Variants of a minibinder against RluA

The target is the dual-specificity RNA pseudouridine synthase RluA from Pseudomonadota.

Target sequence: MIVYADEAMVVADKPAGLLSVPGRGPDKQDCLVARVRDTYPDALTVHRLDMATSGLIVLGRGPNAQRALSQAFENRRTEKRYIAVVHGHTPDEGEVNLPLITDWPNRPRQKVDHDIGKPSLTRYRIISRDDTTSRVELEPVTGRSHQLRVHMLAIGHPIVGDEFYCPDIPAPRMLLHAERLAVPHPLTGEMVRFYSPAAF

Starting binder, the first reference: QKYKPFKAYDEFLDILDDLKDPEEMKYMKKYFRENPEEFRKFLKEMKEFYKEILEKHGGGLKLFLEGYDKIDEEMEEFDEELKKKQ

All structures here are models, so every effect on binding is predicted rather than measured.

The first variant carries Y9S in binder helix 1, where the tyrosine lies against target loop residues P22, G23 and R24. Predicted affinity falls, and Y9 stays. Serine touches target V21 and hydrogen-bonds to the backbone of V21 and P22, but this apparently cannot replace the ring's broad contact.

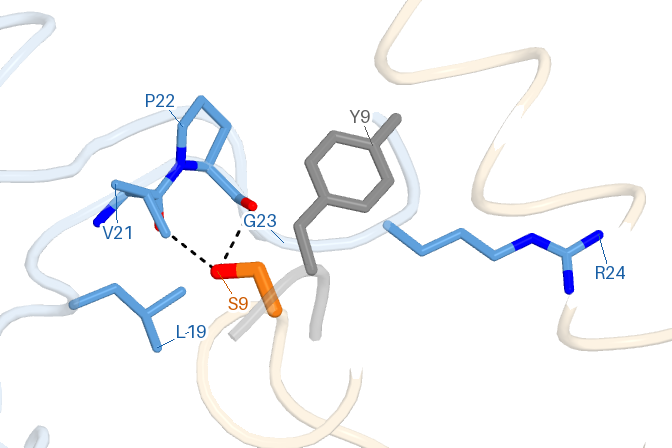
Y9S, with the old side chain gray, the new one orange, and target L19 and V21 to R24 blue. The close-ups each come from a single predicted structure, whose polar contacts are dashed; only those that persist from model to model count as bonds in the text.

D10Q neutralizes a helix 1 aspartate that forms a salt bridge with target R48. The prediction is essentially unchanged, so the reference stands. Glutamine rests against R48 and hydrogen-bonds to the backbone of target L49, perhaps offsetting the lost charge pair.

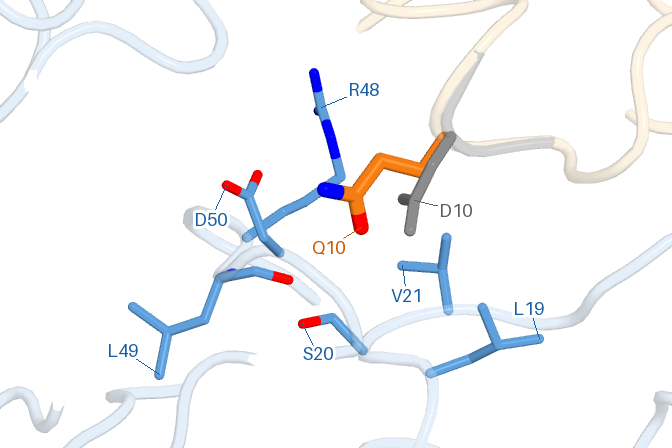
D10Q near target V21, R48 and L49.

Next come Y3W, L13F and Y27F together. Binder loop residue Y3 hydrogen-bonds to target R107, and L13 in helix 1 touches target R48. Y27 in helix 2 contacts target I101, W104 and I116 and hydrogen-bonds to K111. The variant comes out behind in the prediction and is dropped. W3 and F13 remain beside their partners, but F27 loses I101 and K111. That loss or the added bulk elsewhere could be responsible.

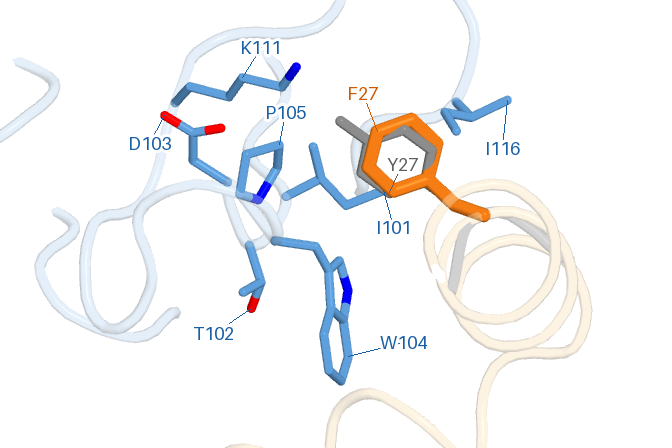
Y27F among target I101, W104, K111 and I116.

K4D, in the binder's opening loop, is combined with E23F and M28W in helix 2. The K4 backbone hydrogen-bonds to target R107, E23 grazes target I116, and M28 leans on target W104. The calculation strongly disfavors this set, and none is kept. W28 still meets W104, while D4 and F23 have no stable partner, and binder E45 and E48 lose their salt bridges to target R24. The lost polar contacts may matter, though no single mutation can be blamed.

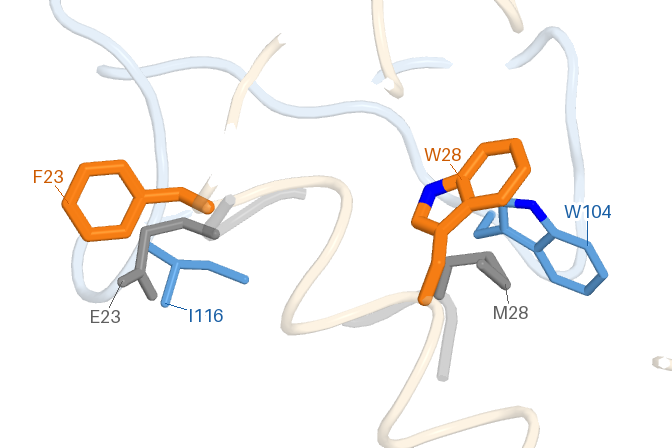
M28W and E23F with target W104 and I116.

Another variant joins I15Q, M28Q and E66K. I15 in helix 1 and M28 both touch target W104, I15 also meets target R107, and binder loop residue E66 pairs with target R67. The modelled interaction gets much weaker, leaving the reference in place. The binder shifts, Q15 makes only glancing contact, and K66 has no partner, although Q28 still reaches W104. Plausible causes are a more polar environment for the tryptophan and a positive charge near R67.

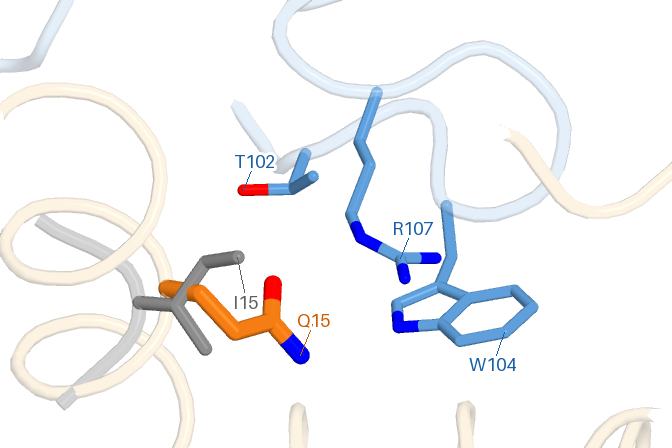
I15Q beside target T102, W104 and R107.

G60D adds a side chain in helix 3, where glycine offers only a backbone hydrogen bond to target Q66. The mutation is predicted to improve binding and enters the reference. Aspartate keeps that bond, contacts target L44 and T45, and hydrogen-bonds to both the backbone and side chain of T45. Its short carboxylate probably engages polar groups that glycine cannot.

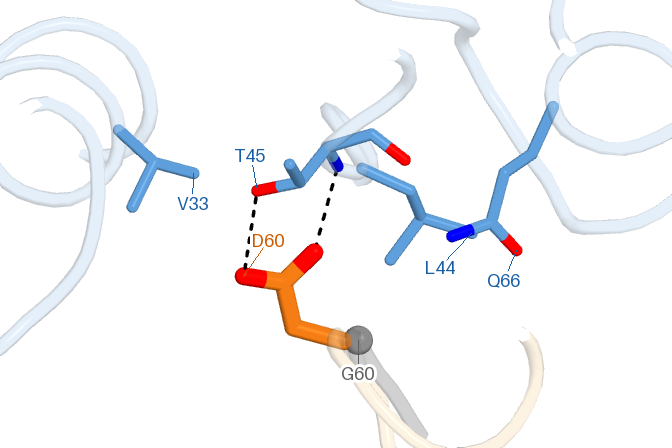
G60D with target V33, L44, T45 and Q66.

E24A trims a helix 2 glutamate that touches target I101 and hydrogen-bonds to T102 and W104. Predicted affinity holds about level, and E24 is retained. Alanine merely brushes I101. The lost bonds may bring little net benefit, since polar groups must give up water to form them.

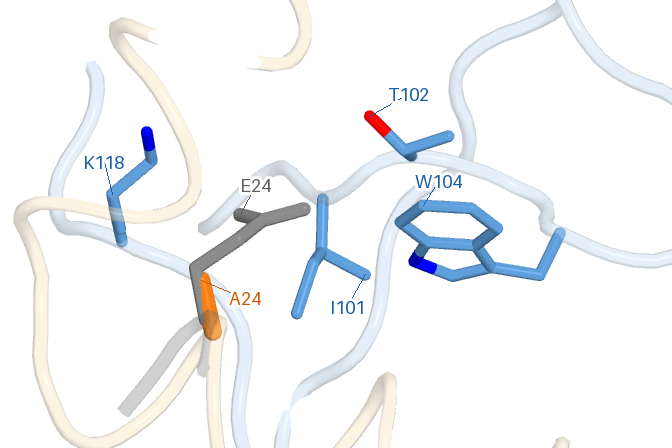
E24A near target I101, T102, W104 and K118.

L61F enlarges a helix 3 leucine that sits against target T45. It is disfavored by the calculation and set aside. The ring contacts target V21 and P22 instead, and binder D60 loses its close fit against T45, suggesting that the extra bulk disturbs its neighbor.

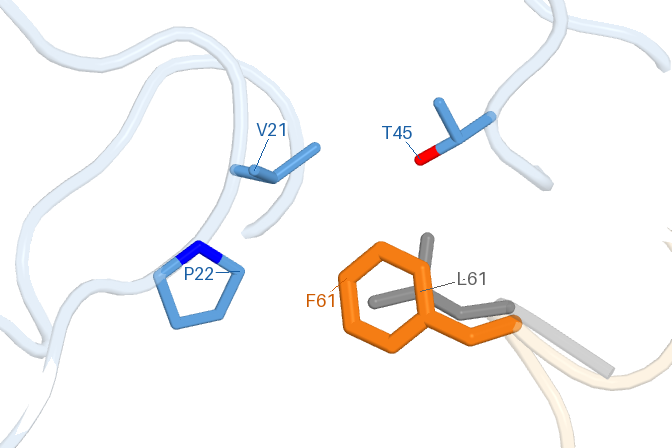
L61F with target V21, P22 and T45.

Further along helix 3, F64S removes a ring resting on target T45 and V46. The modelled interaction is about as strong as before, and the reference is kept. Serine makes no lasting target contact, so the ring seems to contribute little.

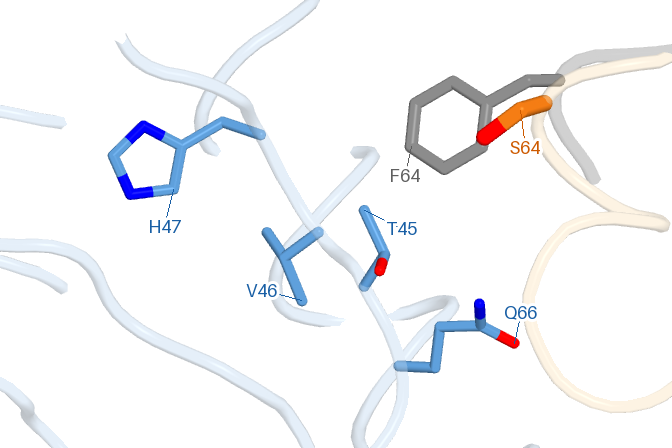
F64S beside target T45, V46, H47 and Q66.

H57W, L61N and L63D all alter helix 3, where the original residues touch, respectively, target P22, T45, and both Q66 and R67. Predicted affinity falls sharply, and the variant is discarded. W57 reaches target V21 as well as P22, but N61 hardly meets T45 and D63 keeps only Q66. Binder D60 also loses its hydrogen bonds and packing with T45, a likely part of the cost.

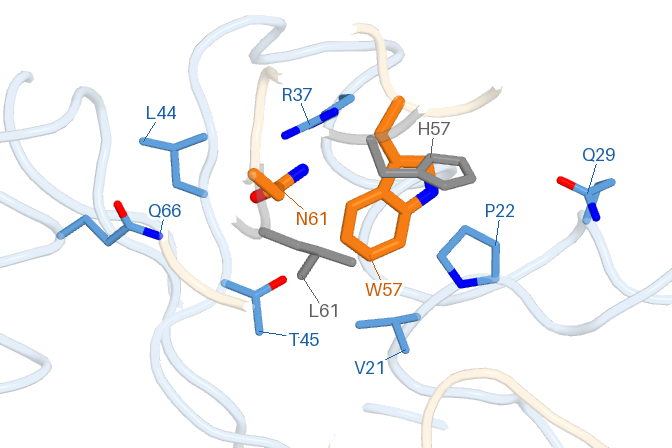
H57W and L61N near target V21, P22, L44 and T45.

M28W now appears alone, replacing the methionine against target W104. The calculation shows no real preference, so M28 stays. Tryptophan keeps the contact, while binder E24 loses its hydrogen bonds to target T102 and W104, again at little apparent cost. This points toward K4D, E23F or the combination for the earlier setback, although the reference has since changed.

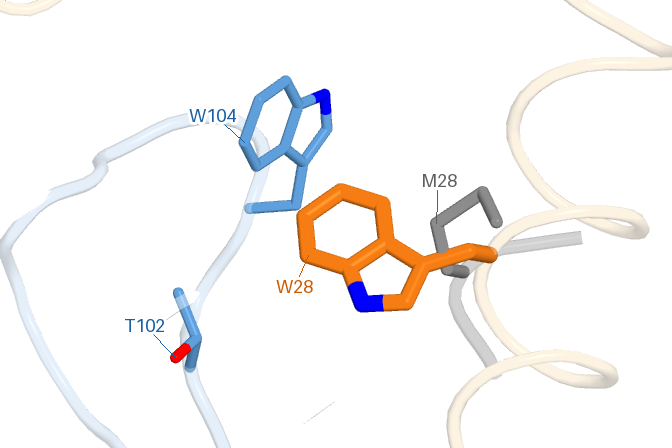
M28W with target T102 and W104.

E23R reverses the charge of the helix 2 residue that skims target I116. Predicted affinity rises, and R23 joins D60 in the reference. Arginine lies along target K118, and binder E24 settles against target T102 and K118. Since arginine and lysine are both positive, closer packing is a likelier explanation than attraction between them.

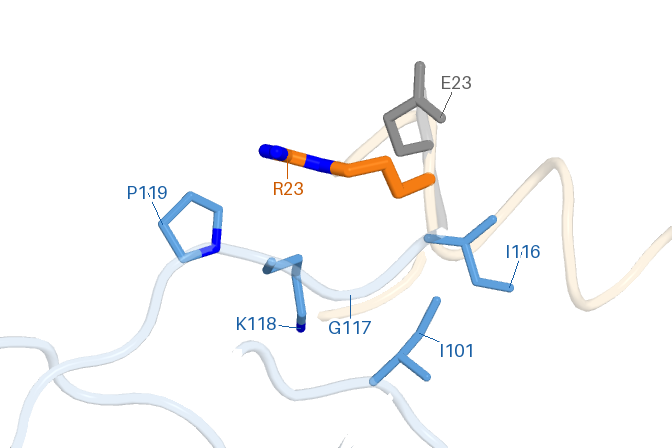
E23R near target I101, I116, K118 and P119.

L19M, E24L and F49Y span the three helices. Binder L19 touches target W104, and F49 touches target R24. Binder E24 hydrogen-bonds to target T102 and W104 and forms a salt bridge with K118. The variant comes out far behind in the prediction and is not kept. Y49 preserves its contact, but M19 leaves W104, L24 retains only nonpolar contact with target I101 and K118, and binder R23 loses K118. Given the earlier tolerance of E24A, the cause may be wider loosening around W104 and K118.

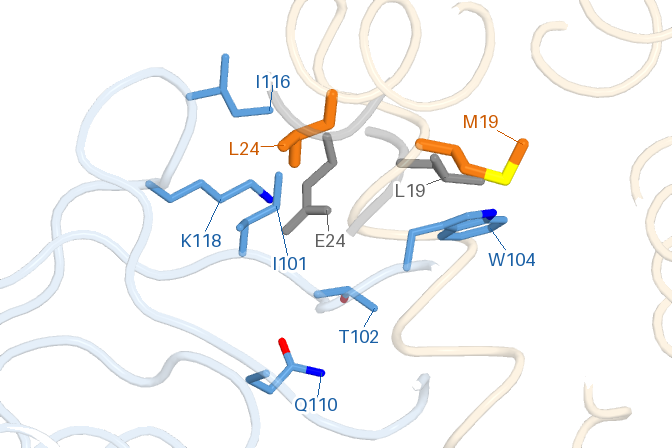
E24L and L19M among target I101, T102, W104 and K118.

E34K reverses a charge in helix 2 at a position without stable target contact. Predicted binding scarcely moves, and the reference stands. Lysine finds no partner either, presumably because it lies too far from the target.

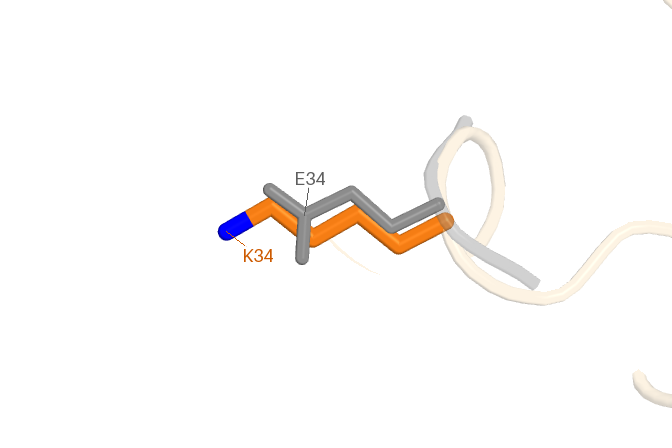
E34K, with no target residue near enough to draw.

A8N, D10A and Y27E are made together. Binder loop residue A8 has no steady partner, the D10 backbone hydrogen-bonds to target R48, and Y27 contacts target I101, W104, K111 and I116. The variant is favored by the calculation and becomes the reference. N8 lightly touches target L19, A10 grazes target V21 and R48, and E27 keeps only I101 and I116. These sparse contacts do not explain the gain. A new salt bridge from binder D60 to target R37 may help, but no one mutation can take the credit.

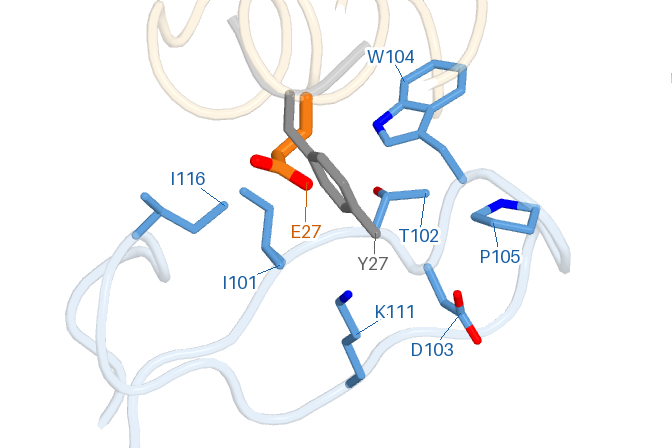
Y27E among target I101, W104, K111 and I116.

D18N neutralizes a helix 1 aspartate that hydrogen-bonds to target T102 and pairs with target K118. It comes out roughly even in the prediction, so D18 stays. Asparagine keeps the T102 bond and adds one to target S145, possibly compensating for the salt bridge.

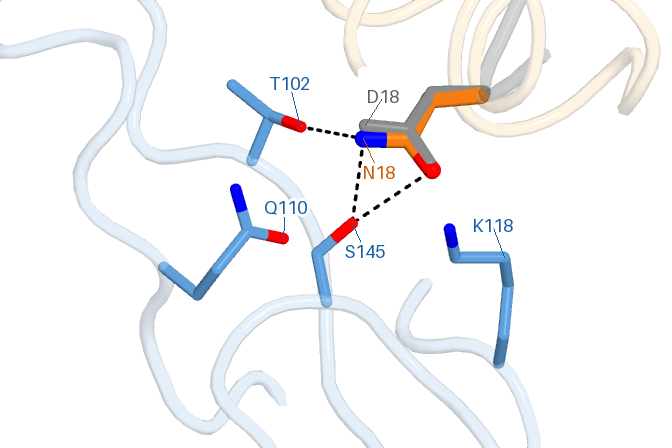
D18N with target T102, Q110, K118 and S145.

The best design overall carries A8N, D10A, E23R, Y27E and G60D. It comes out far ahead of the start in the prediction, with a confidently modelled interface.

Final sequence: QKYKPFKNYAEFLDILDDLKDPREMKEMKKYFRENPEEFRKFLKEMKEFYKEILEKHGGDLKLFLEGYDKIDEEMEEFDEELKKKQ

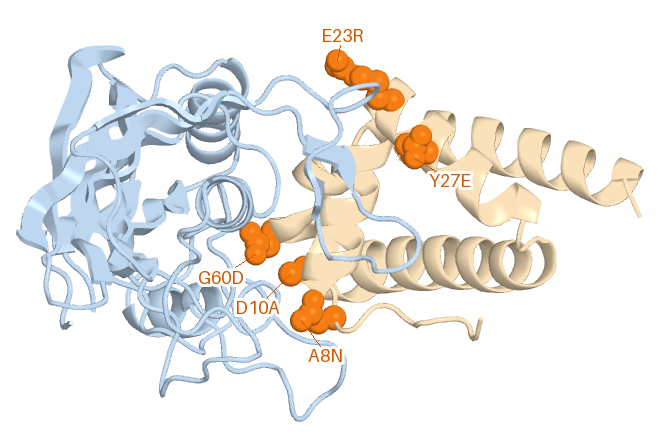
The final complex, with the target pale blue, the binder pale orange, and side chains that differ from the start as orange spheres.

Against RluA, the predictions favor a hydrophobic surround for target W104, supplied by binder I15, L19, M28, Y31, F32 and F42. They prefer tyrosine to serine at binder position 9, over target G23 and R24. The clearest individual gains come from aspartate at binder position 60, hydrogen-bonding to target T45 and within reach of R37, and arginine at position 23, alongside target K118. Binder D14, E52 and E66 supply acidic partners for target R48, R24 and R67, though none is tested alone.

The predictions argue against replacing binder L61 with a bulky ring, and against combinations that pull D60 off target T45 or thin the hydrophobic cover on W104. Binder positions 10, 18, 24, 28, 34 and 64 each tolerate the single mutation tried, so a contact seen in a model is not always one that predicted affinity depends on.